The starting design is a 126-residue nanobody that sits against the molybdopterin synthase sulfur carrier subunit of Prochlorococcus marinus, making contact mainly through CDR2. All structures and binding outcomes described here come from computation, and none has been measured.

Target sequence: MKNNTSQIKVLLFAELSEKYGWDEKYLSLDLIEDKKAKSILKHININVAHQSIIVAINKEISSLEATVKDNDEVAFMPIFTGG

Starting nanobody: QVQLVESGGGLVQAGGSLRLSCAASGRTSDIYNMGWYRQAPGKQRELVAAIILREFTKYGDFVKGRFTISRGNAKNTVYLQMNSLSVEDTAVYYCAAGSRGGFTGNLDDPSNWKYWGQGTQVTVSS

Here is the predicted structure of the unmutated complex.
């Protein structure tokens, strides 16, 4: 529980969660200067090509250029390919 | 096999609302993605709304908050609530469904969807 701080919930799905060893973290939004989803990836040291990643903000699929707000839930997942 | 049955289309005055339904039946255990596309005469089929991985939503840019996709409980049913309709929303609305492996991240390309309904006509009069 985080009191009165600007924060977001960051979720990792599928092989991202497996590779990095976690599936949920809270992060202070103040640590992300431009408040963009792509900068969250950089801050949490997830080093994958942006075309290999889908982001959803509050369960809505969004752009990595999208602005994130206080209390948002930001989910990252790999692009699924194949049949 | 999977069959998709759409309902709820019809004639409505501008400013009005409609609720579309799509029910999937058959071998639905592998259906993870469902959505709505529309096609007006002379135009390409375009994304209206989709639910991906049973949880995440995407809307076409033209929706601008007027439509809402939602998911039924265990019946593999999706709904499209359409509010503030205008003449430009007149089209045939198609339900689509696909497995987890059929999602490529580009929902503007309808070729990624394995199953399609027959479509339901929505006509908005001025």
């Amino acid at each position: 529980m985080k009191n009165n701080t600007s924060q977001i919930k960051v979720l990792l799905f599928a092989e991202l969660s497996e590779k990095y060893g976690w599936d949920e973290k809270y992060l202070s939004l103040d640590l992300i200067e431009d408040k963009k989803a792509k900068s969250i990836l950089k801050h949490i040291n997830i080093n994958v090509a942006h075309q290999s990643i889908i982001v959803a903000i509050n369960k809505e699929i969004s752009s990595l250029e999208a602005t994130v707000k206080d209390n948002d839930e930001v989910a990252f997942m790999p692009i699924f390919t194949g049949g | 096999q999977v069959q998709l049955v759409e309902s709820g289309g019809g004639l409505v005055q501008a400013g009005g609302s409609l609720r579309l339904s799509c029910a999937a039946s058959g071998r639905t255990s592998d259906i993870y993605n469902m959505g709505w596309y529309r096609q007006a005469p002379g135009k390409q089929r375009e994304l209206v709304a989709a639910i991906i991985l049973r949880e995440f939503t995407k809307y076409g840019d033209f929706v601008k908050g007027r439509f809402t996709i939602s998911r039924g409980n265990a019946k593999n049913t999706v709904y499209l609530q359409m509010n503030s309709l205008s003449v430009e929303d007149t089209a045939v609305y198609y339900c689509a469904a696909g497995s987890r492996g059929g999602f490529t991240g580009n929902l503007d390309d309808p070729s990624n969807w394995k199953y399609w309904g027959q479509g339901t006509q929505v006509t908005v009069s001025s």

Residues are numbered sequentially along each chain, without an antibody numbering scheme. In CDR2, Phe56 rests in a largely hydrophobic patch formed by target Phe13, Ala56, Lys59, Ile61, Ala75 and Met77, while Thr57 forms main-chain hydrogen bonds with target Lys59 and Ile61. Binder Ile52 and Lys58 also lean on Ile61, and binder Leu53 meets target Phe80. Binder Glu55 lies against target Lys59, close to the like charge of target Glu73. CDR3 contributes Phe103, which rests on target Ile54. Each round edits the nanobody and compares the result with the best design so far, called the reference.

Round 1 introduces Phe56Tyr/Lys58Val, changing the ring in the hydrophobic patch and the lysine beside target Ile61. Predicted binding is reduced, and the variant cannot be placed on the target with confidence. The added hydroxyl may be costly to bury among nonpolar groups, although its effect cannot be separated from that of the valine.

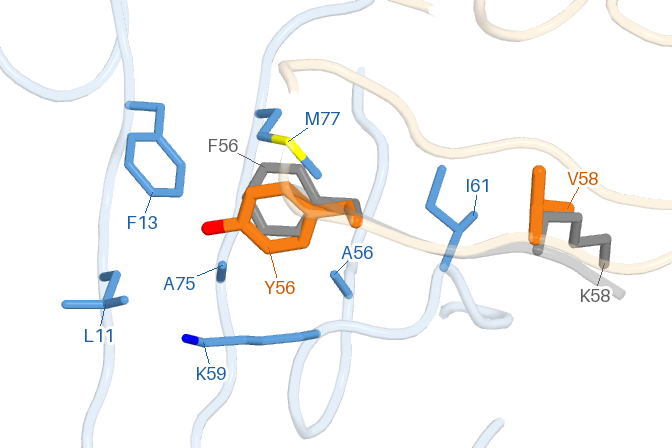
Phe56Tyr/Lys58Val near target Phe13, Lys59, Ile61 and Met77, with old side chains in gray, new ones in orange and target residues in blue. Dashes in these pictures mark polar contacts in a single prediction; a bond that most other predictions lack is treated as absent in the text.

In round 2, Phe56Trp/Gly101His replaces the same ring along with a CDR3 glycine that has no lasting target contact. Computed binding goes down, and no reliable binding mode emerges. The indole may be too large for the patch, or the histidine may restrict the loop.

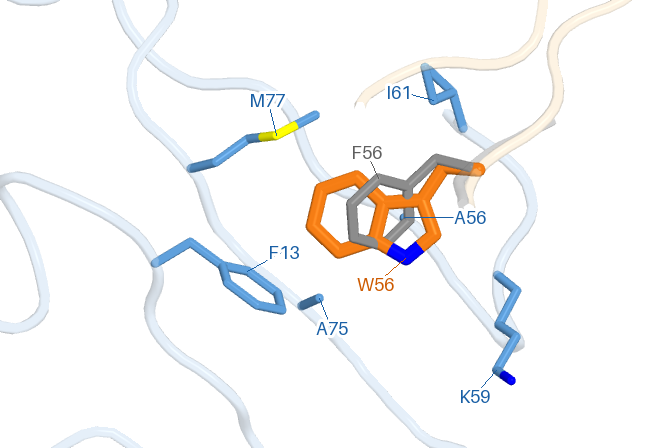
Phe56Trp among target Phe13, Ala56, Ile61 and Met77.

Round 3 tests Thr57Pro, at the residue whose backbone pairs with target Lys59 and Ile61. The edit is predicted to be deleterious, and the geometry of the complex becomes uncertain. Proline has no amide hydrogen to donate and constrains the main chain, so it probably interrupts that pairing.

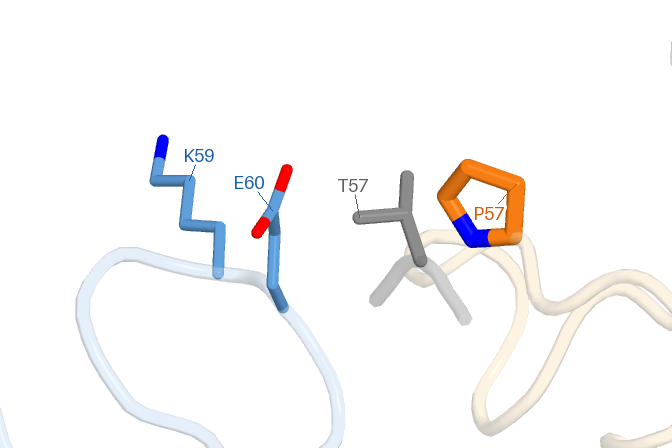
Thr57Pro beside target Lys59 and Glu60.

Round 4 makes Leu107Val in CDR3, where the leucine has no persistent contact with the target. Predicted binding is essentially unchanged, and the edit is not kept. The valine also stays clear of the target. A main-chain hydrogen bond appears between binder Thr104 and target Phe80, but brings no evident benefit.

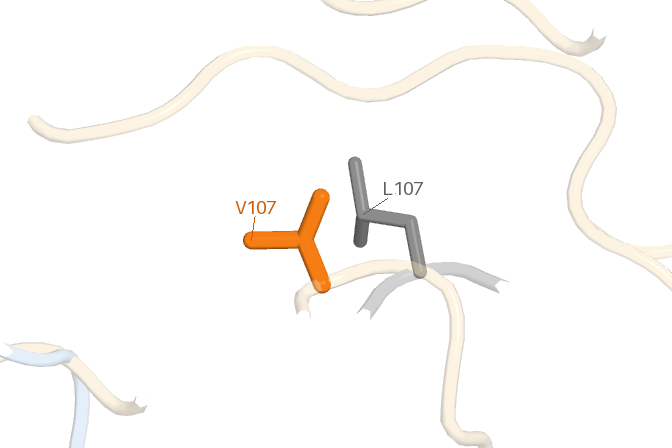
Leu107Val, with no target residue near enough to be drawn.

Phe103Tyr/Thr104Arg follows in round 5. The phenylalanine rests on target Ile54, whereas the threonine only grazes target Ile79 and Phe80. The pair is predicted to be neutral, so the starting design remains the reference. Tyr103 keeps the Ile54 contact, and Arg104 merely brushes the target loop from Ile79 to Thr81, which suggests that a longer, charged side chain finds little to hold there.

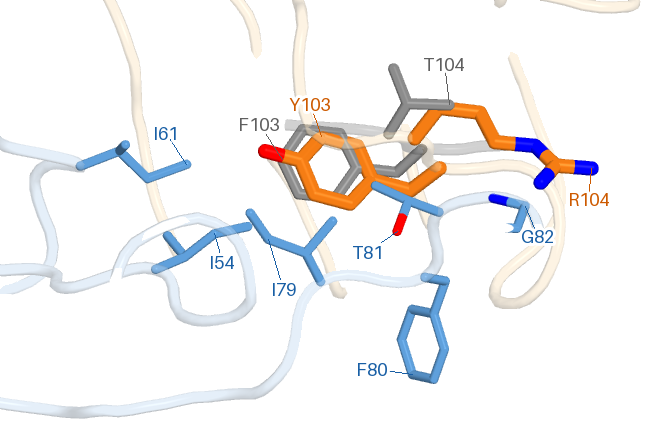
Phe103Tyr/Thr104Arg near target Ile54, Ile79, Phe80 and Thr81.

Round 6 applies Thr104Leu alone, replacing that same loosely engaged threonine. Predicted binding is greatly improved, and the variant becomes the reference. Leu104 lies against target Ile79 and forms a main-chain hydrogen bond with it. Binder Phe103 now reaches Ile79 too, and the backbone of binder Arg100 bonds to target Thr81. A likely explanation is that leucine offers the isoleucine a nonpolar partner of suitable length, settling CDR3 close enough for its backbone to engage.

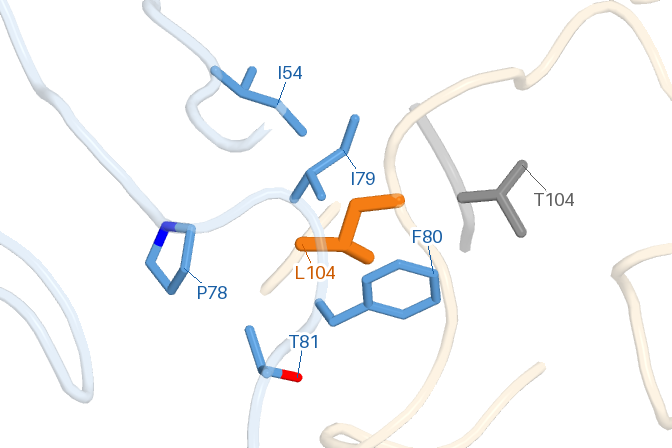
Thr104Leu with target Ile54 and the stretch from Pro78 to Thr81.

Round 7 combines Glu55Arg/Leu104Gly. In the new reference, Glu55 forms a salt bridge with target Lys59 while remaining near target Glu73, and Leu104 holds target Ile79. The variant is inferior by the score. Arg55 gains a salt bridge to Glu73 but brings its positive charge up against Lys59. Gly104 bonds to the backbone of target Phe80 instead of Ile79, and the contacts recently gained by binder Arg100 and Phe103 disappear. Since the arginine trades one repulsion for another, the missing leucine is plausibly the larger cost.

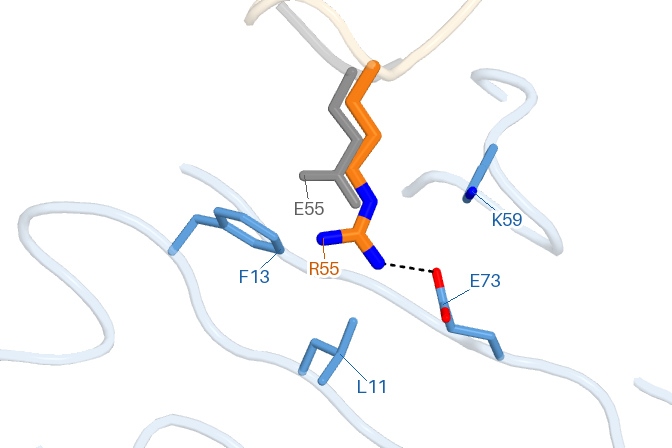
Glu55Arg near target Phe13, Lys59 and Glu73.

In round 8, Gly102Asp/Leu104Ser alters a glycine that skims target Ile79 to Thr81, together with the leucine on Ile79. Computed binding goes down sharply. Asp102 finds no stable partner, Ser104 makes only glancing contact, and the supporting contacts of binder Arg100 and Phe103 are again lost. Serine is probably too small and polar to stand in for leucine, and the aspartate may further disturb the loop.

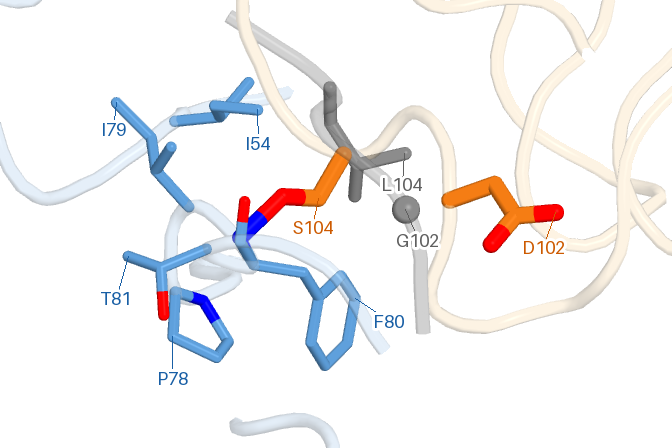
Gly102Asp/Leu104Ser beside target Ile79, Phe80 and Thr81.

Round 9 makes Phe56Val/Thr57Val, changing the ring in the hydrophobic patch and its backbone-paired neighbour. These edits are expected to reduce affinity substantially. Val56 still touches target Ala56, Ile61 and Met77, but no longer reaches Phe13, Lys59 or Ala75. Val57 preserves the main-chain pairing and meets target Glu60. Binder Leu53 gains contact with Phe13, while CDR3 loses hydrogen bonds to target Ile79 and Thr81. Because the CDR2 pairing survives, an underfilled patch seems the likelier cause.

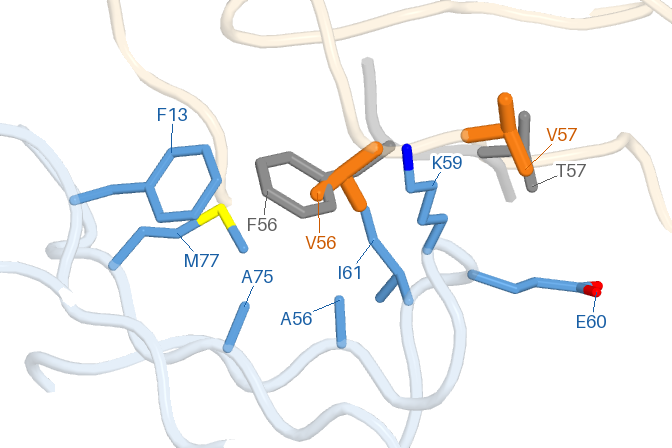
Phe56Val/Thr57Val with target Phe13, Lys59, Glu60, Ile61 and Met77.

Round 10 changes only the ring in that patch, through Phe56Met. Predicted binding is greatly reduced, with no dependable placement of the nanobody. Methionine is hydrophobic but flexible, so the result suggests that the patch needs the flat, rigid shape of the ring as well as its nonpolar character.

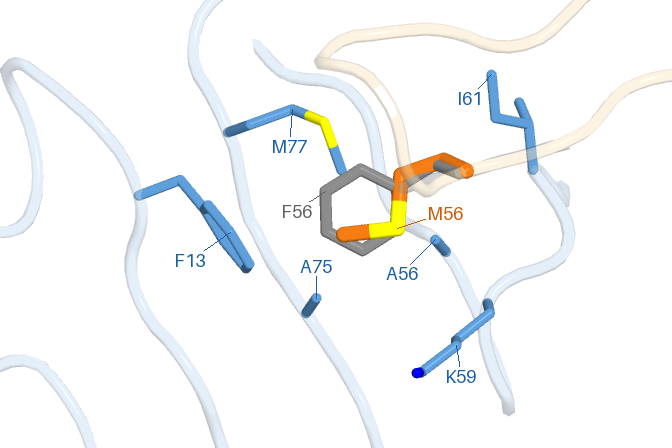
Phe56Met among target Phe13, Ile61, Ala75 and Met77.

Round 11 repeats Leu107Val, now in the Leu104 background, where Leu107 lightly touches target Ile61. This time the edit is predicted to be strongly deleterious. Val107 has no lasting target contact. Although Leu104 picks up target Phe80, binder Phe103 loses its hold on Ile79 and Phe80, and binder Arg100 its bond to Thr81. Leu107 may support the loop arrangement that arrives with Leu104, which would explain why the same edit is neutral in round 4.

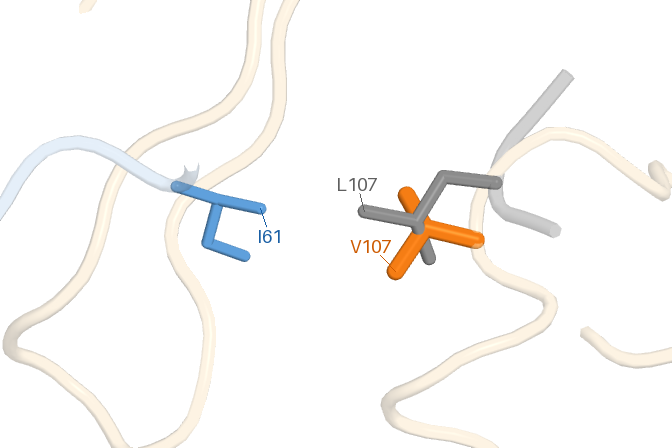
Leu107Val near target Ile61.

Leu104Gly/Lys114Asp, in round 12, removes the side chain on target Ile79 and reverses a CDR3 charge that has no regular target partner. Computed binding goes down. Gly104 scarcely reaches Ile79 or Phe80, and binder Arg100 and Phe103 give up their contacts with target Thr81 and Ile79, respectively. This matches the other replacements of Leu104, though a contribution from Asp114 cannot be excluded.

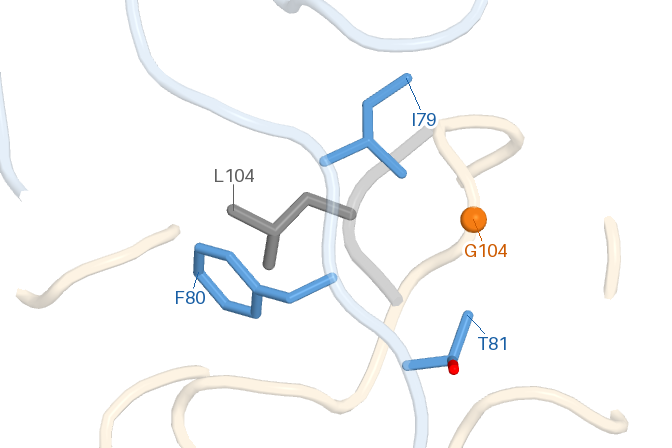
Leu104Gly near target Ile79, Phe80 and Thr81, with the old binder laid onto the new pose.

Round 13 tests Glu55Asp, shortening the side chain that forms the salt bridge with target Lys59. The variant is far inferior by the score, and its position on the target is unresolved. As the charge is conserved, reach probably matters: aspartate may hold its carboxylate too close to the backbone to pair well with the lysine.

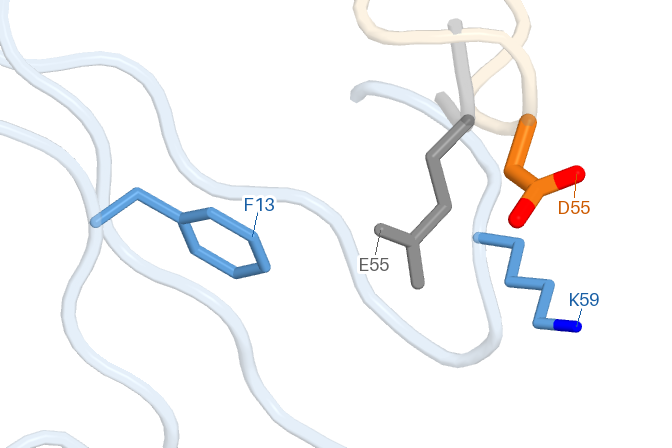
Glu55Asp beside target Phe13 and Lys59.

In round 14, Phe56Asp puts an acid in place of the ring that contacts target Phe13, Ile61 and Met77. The edit is expected to reduce affinity severely. No trustworthy complex results, consistent with the combined cost of losing the ring and burying a charge against a mostly nonpolar surface.

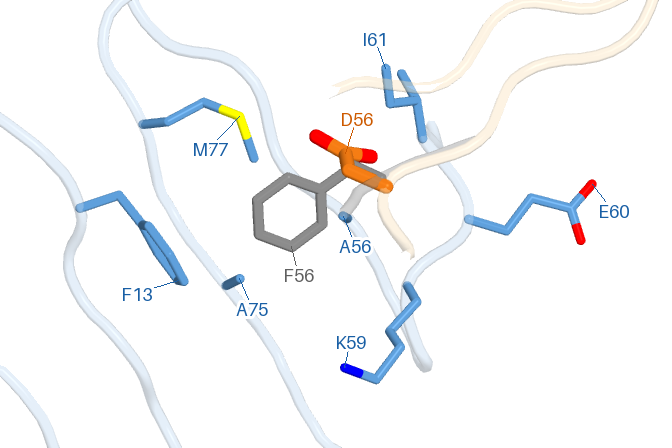
Phe56Asp near target Phe13, Lys59, Ile61 and Met77, with the variant laid onto the earlier design's pose.

Round 15 pairs Phe56Ile/Gly101Thr, at the patch residue and at a glycine that now grazes target Thr81 to Gly83. Predicted binding is much reduced, and the new contacts cannot be assigned reliably. Like valine, isoleucine branches near the backbone and may cover the patch poorly, but the threonine could also be responsible.

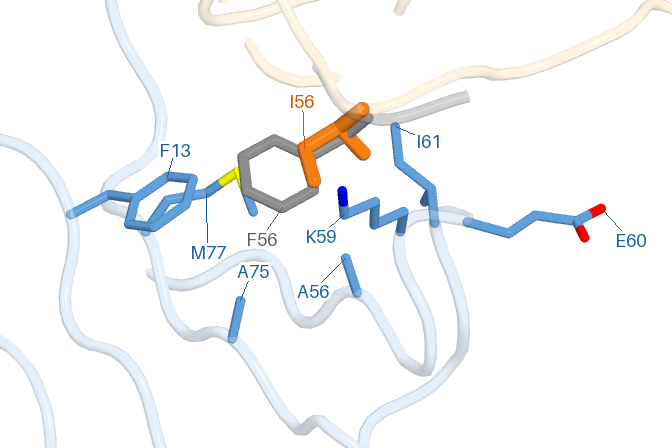
Phe56Ile among target Phe13, Ala56, Ile61 and Met77.

Round 16 introduces Lys58Ala/Arg100Val. The lysine leans on target Ile61, and the arginine bonds through its backbone to target Thr81. Together the edits are predicted to be deleterious. Ala58 still touches Ile61, while Val100 rests on target Phe80 without the Thr81 bond. The new nonpolar contact may not repay the lost bond and the smaller side chain at position 58, though neither edit is isolated.

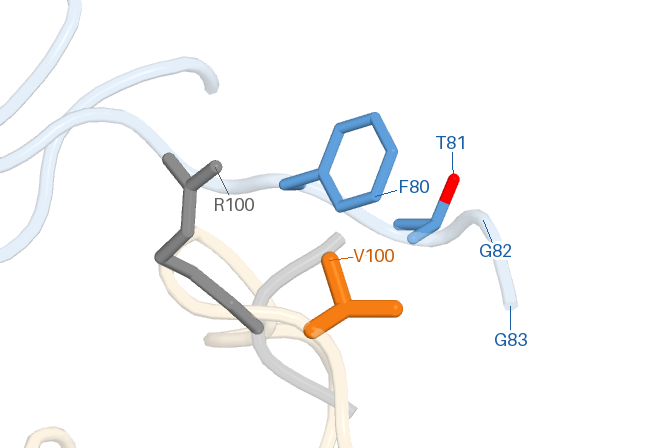
Arg100Val beside target Phe80, Thr81, Gly82 and Gly83.

Phe56Asn, in round 17, offers the hydrophobic patch a neutral amide in place of the ring. Computed binding goes down steeply, leaving no well-defined binding mode. Compared with round 14, this implies that charge is not the only difficulty, since an uncharged small polar residue also appears to suit the patch poorly.

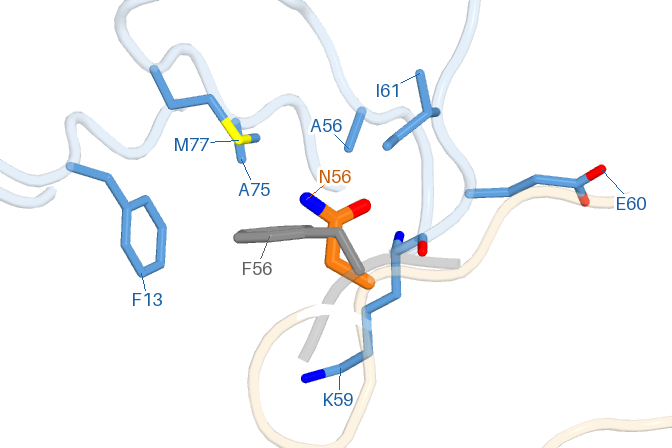
Phe56Asn near target Phe13, Ile61, Ala75 and Met77, with the variant laid onto the earlier design's pose.

Round 18 makes Leu53Asn/Gly105Asn. In the reference, the leucine just reaches target Met77, and the glycine skims target Ile54 and Ile79. The variant is markedly inferior by the score and cannot be positioned with confidence. Such light contacts do not readily explain so large a loss; polar groups beside nonpolar surfaces, or altered loop shapes, are possible causes.

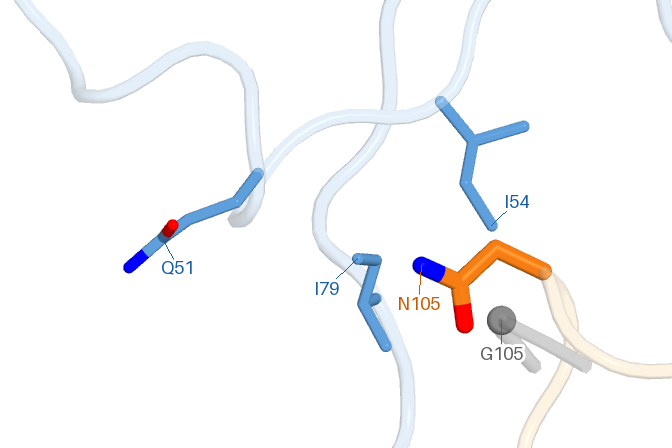
Gly105Asn near target Gln51, Ile54 and Ile79.

Round 19 combines Glu55Gln/Gly98Ile, changing the acid that pairs with target Lys59 near Glu73 and a CDR3 glycine with no sustained target contact. The pair is expected to enhance affinity and is carried forward. Gln55 hydrogen-bonds to Lys59 and lies against target Phe13. Ile98 stays off the target, and a main-chain bond from binder Gly101 to target Thr81 replaces that of Arg100. Glutamine plausibly keeps the reach that aspartate lacks while avoiding the repulsions met by glutamate and arginine. Ile98 may also shape CDR3 indirectly, so neither edit can take sole credit.

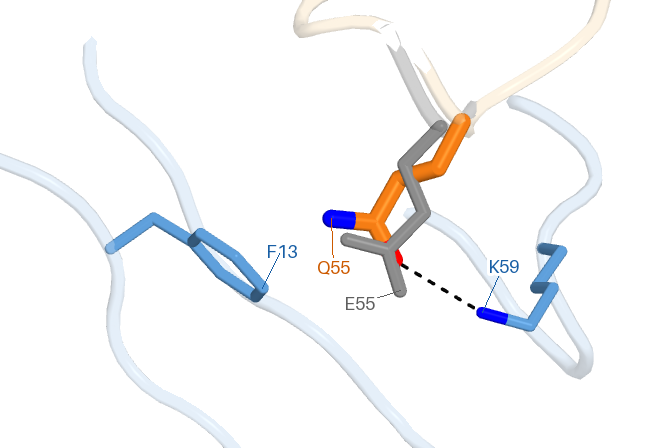
Glu55Gln beside target Phe13 and Lys59.

The best design overall is therefore Glu55Gln/Gly98Ile/Thr104Leu. Its predicted binding is greatly improved over the start, although the modelled interface is only moderately confident.

Final nanobody: QVQLVESGGGLVQAGGSLRLSCAASGRTSDIYNMGWYRQAPGKQRELVAAIILRQFTKYGDFVKGRFTISRGNAKNTVYLQMNSLSVEDTAVYYCAAISRGGFLGNLDDPSNWKYWGQGTQVTVSS

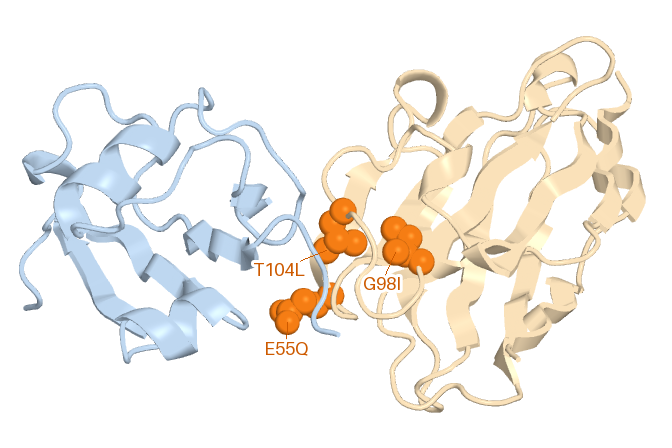
The whole final complex, with the target in pale blue, the binder in pale orange and the side chains of Glu55Gln/Gly98Ile/Thr104Leu as orange spheres.

The predictions favor a binder that holds this target through both CDR2 and CDR3. In CDR2, they favor phenylalanine at position 56, covering the patch around target Phe13, Ile61 and Met77. Methionine, aspartate and asparagine each fare far worse alone, and no paired edit that replaces the ring matches the reference. Position 57 needs a backbone free to pair with target Lys59 and Ile61, which argues against proline. Position 55 appears to suit a long, neutral hydrogen-bonding side chain between the opposite charges of target Lys59 and Glu73, and the shorter aspartate is best avoided.

In CDR3, the predictions favor nonpolar side chains and backbone hydrogen bonds along the target's C-terminal stretch. Leucine at position 104, against target Ile79 and Thr81, is the only gain traced to a single edit. Beside it, Phe103 covers target Ile79 and Phe80, Gly101 and Gly102 pair with target Thr81, and Arg100 reaches target Gly83, while Asn33 of CDR1 also bonds to Thr81. Small or polar residues at position 104 are disfavored, as is shortening Leu107 once Leu104 is present, probably because a residue with little contact of its own can still position those that carry the interface.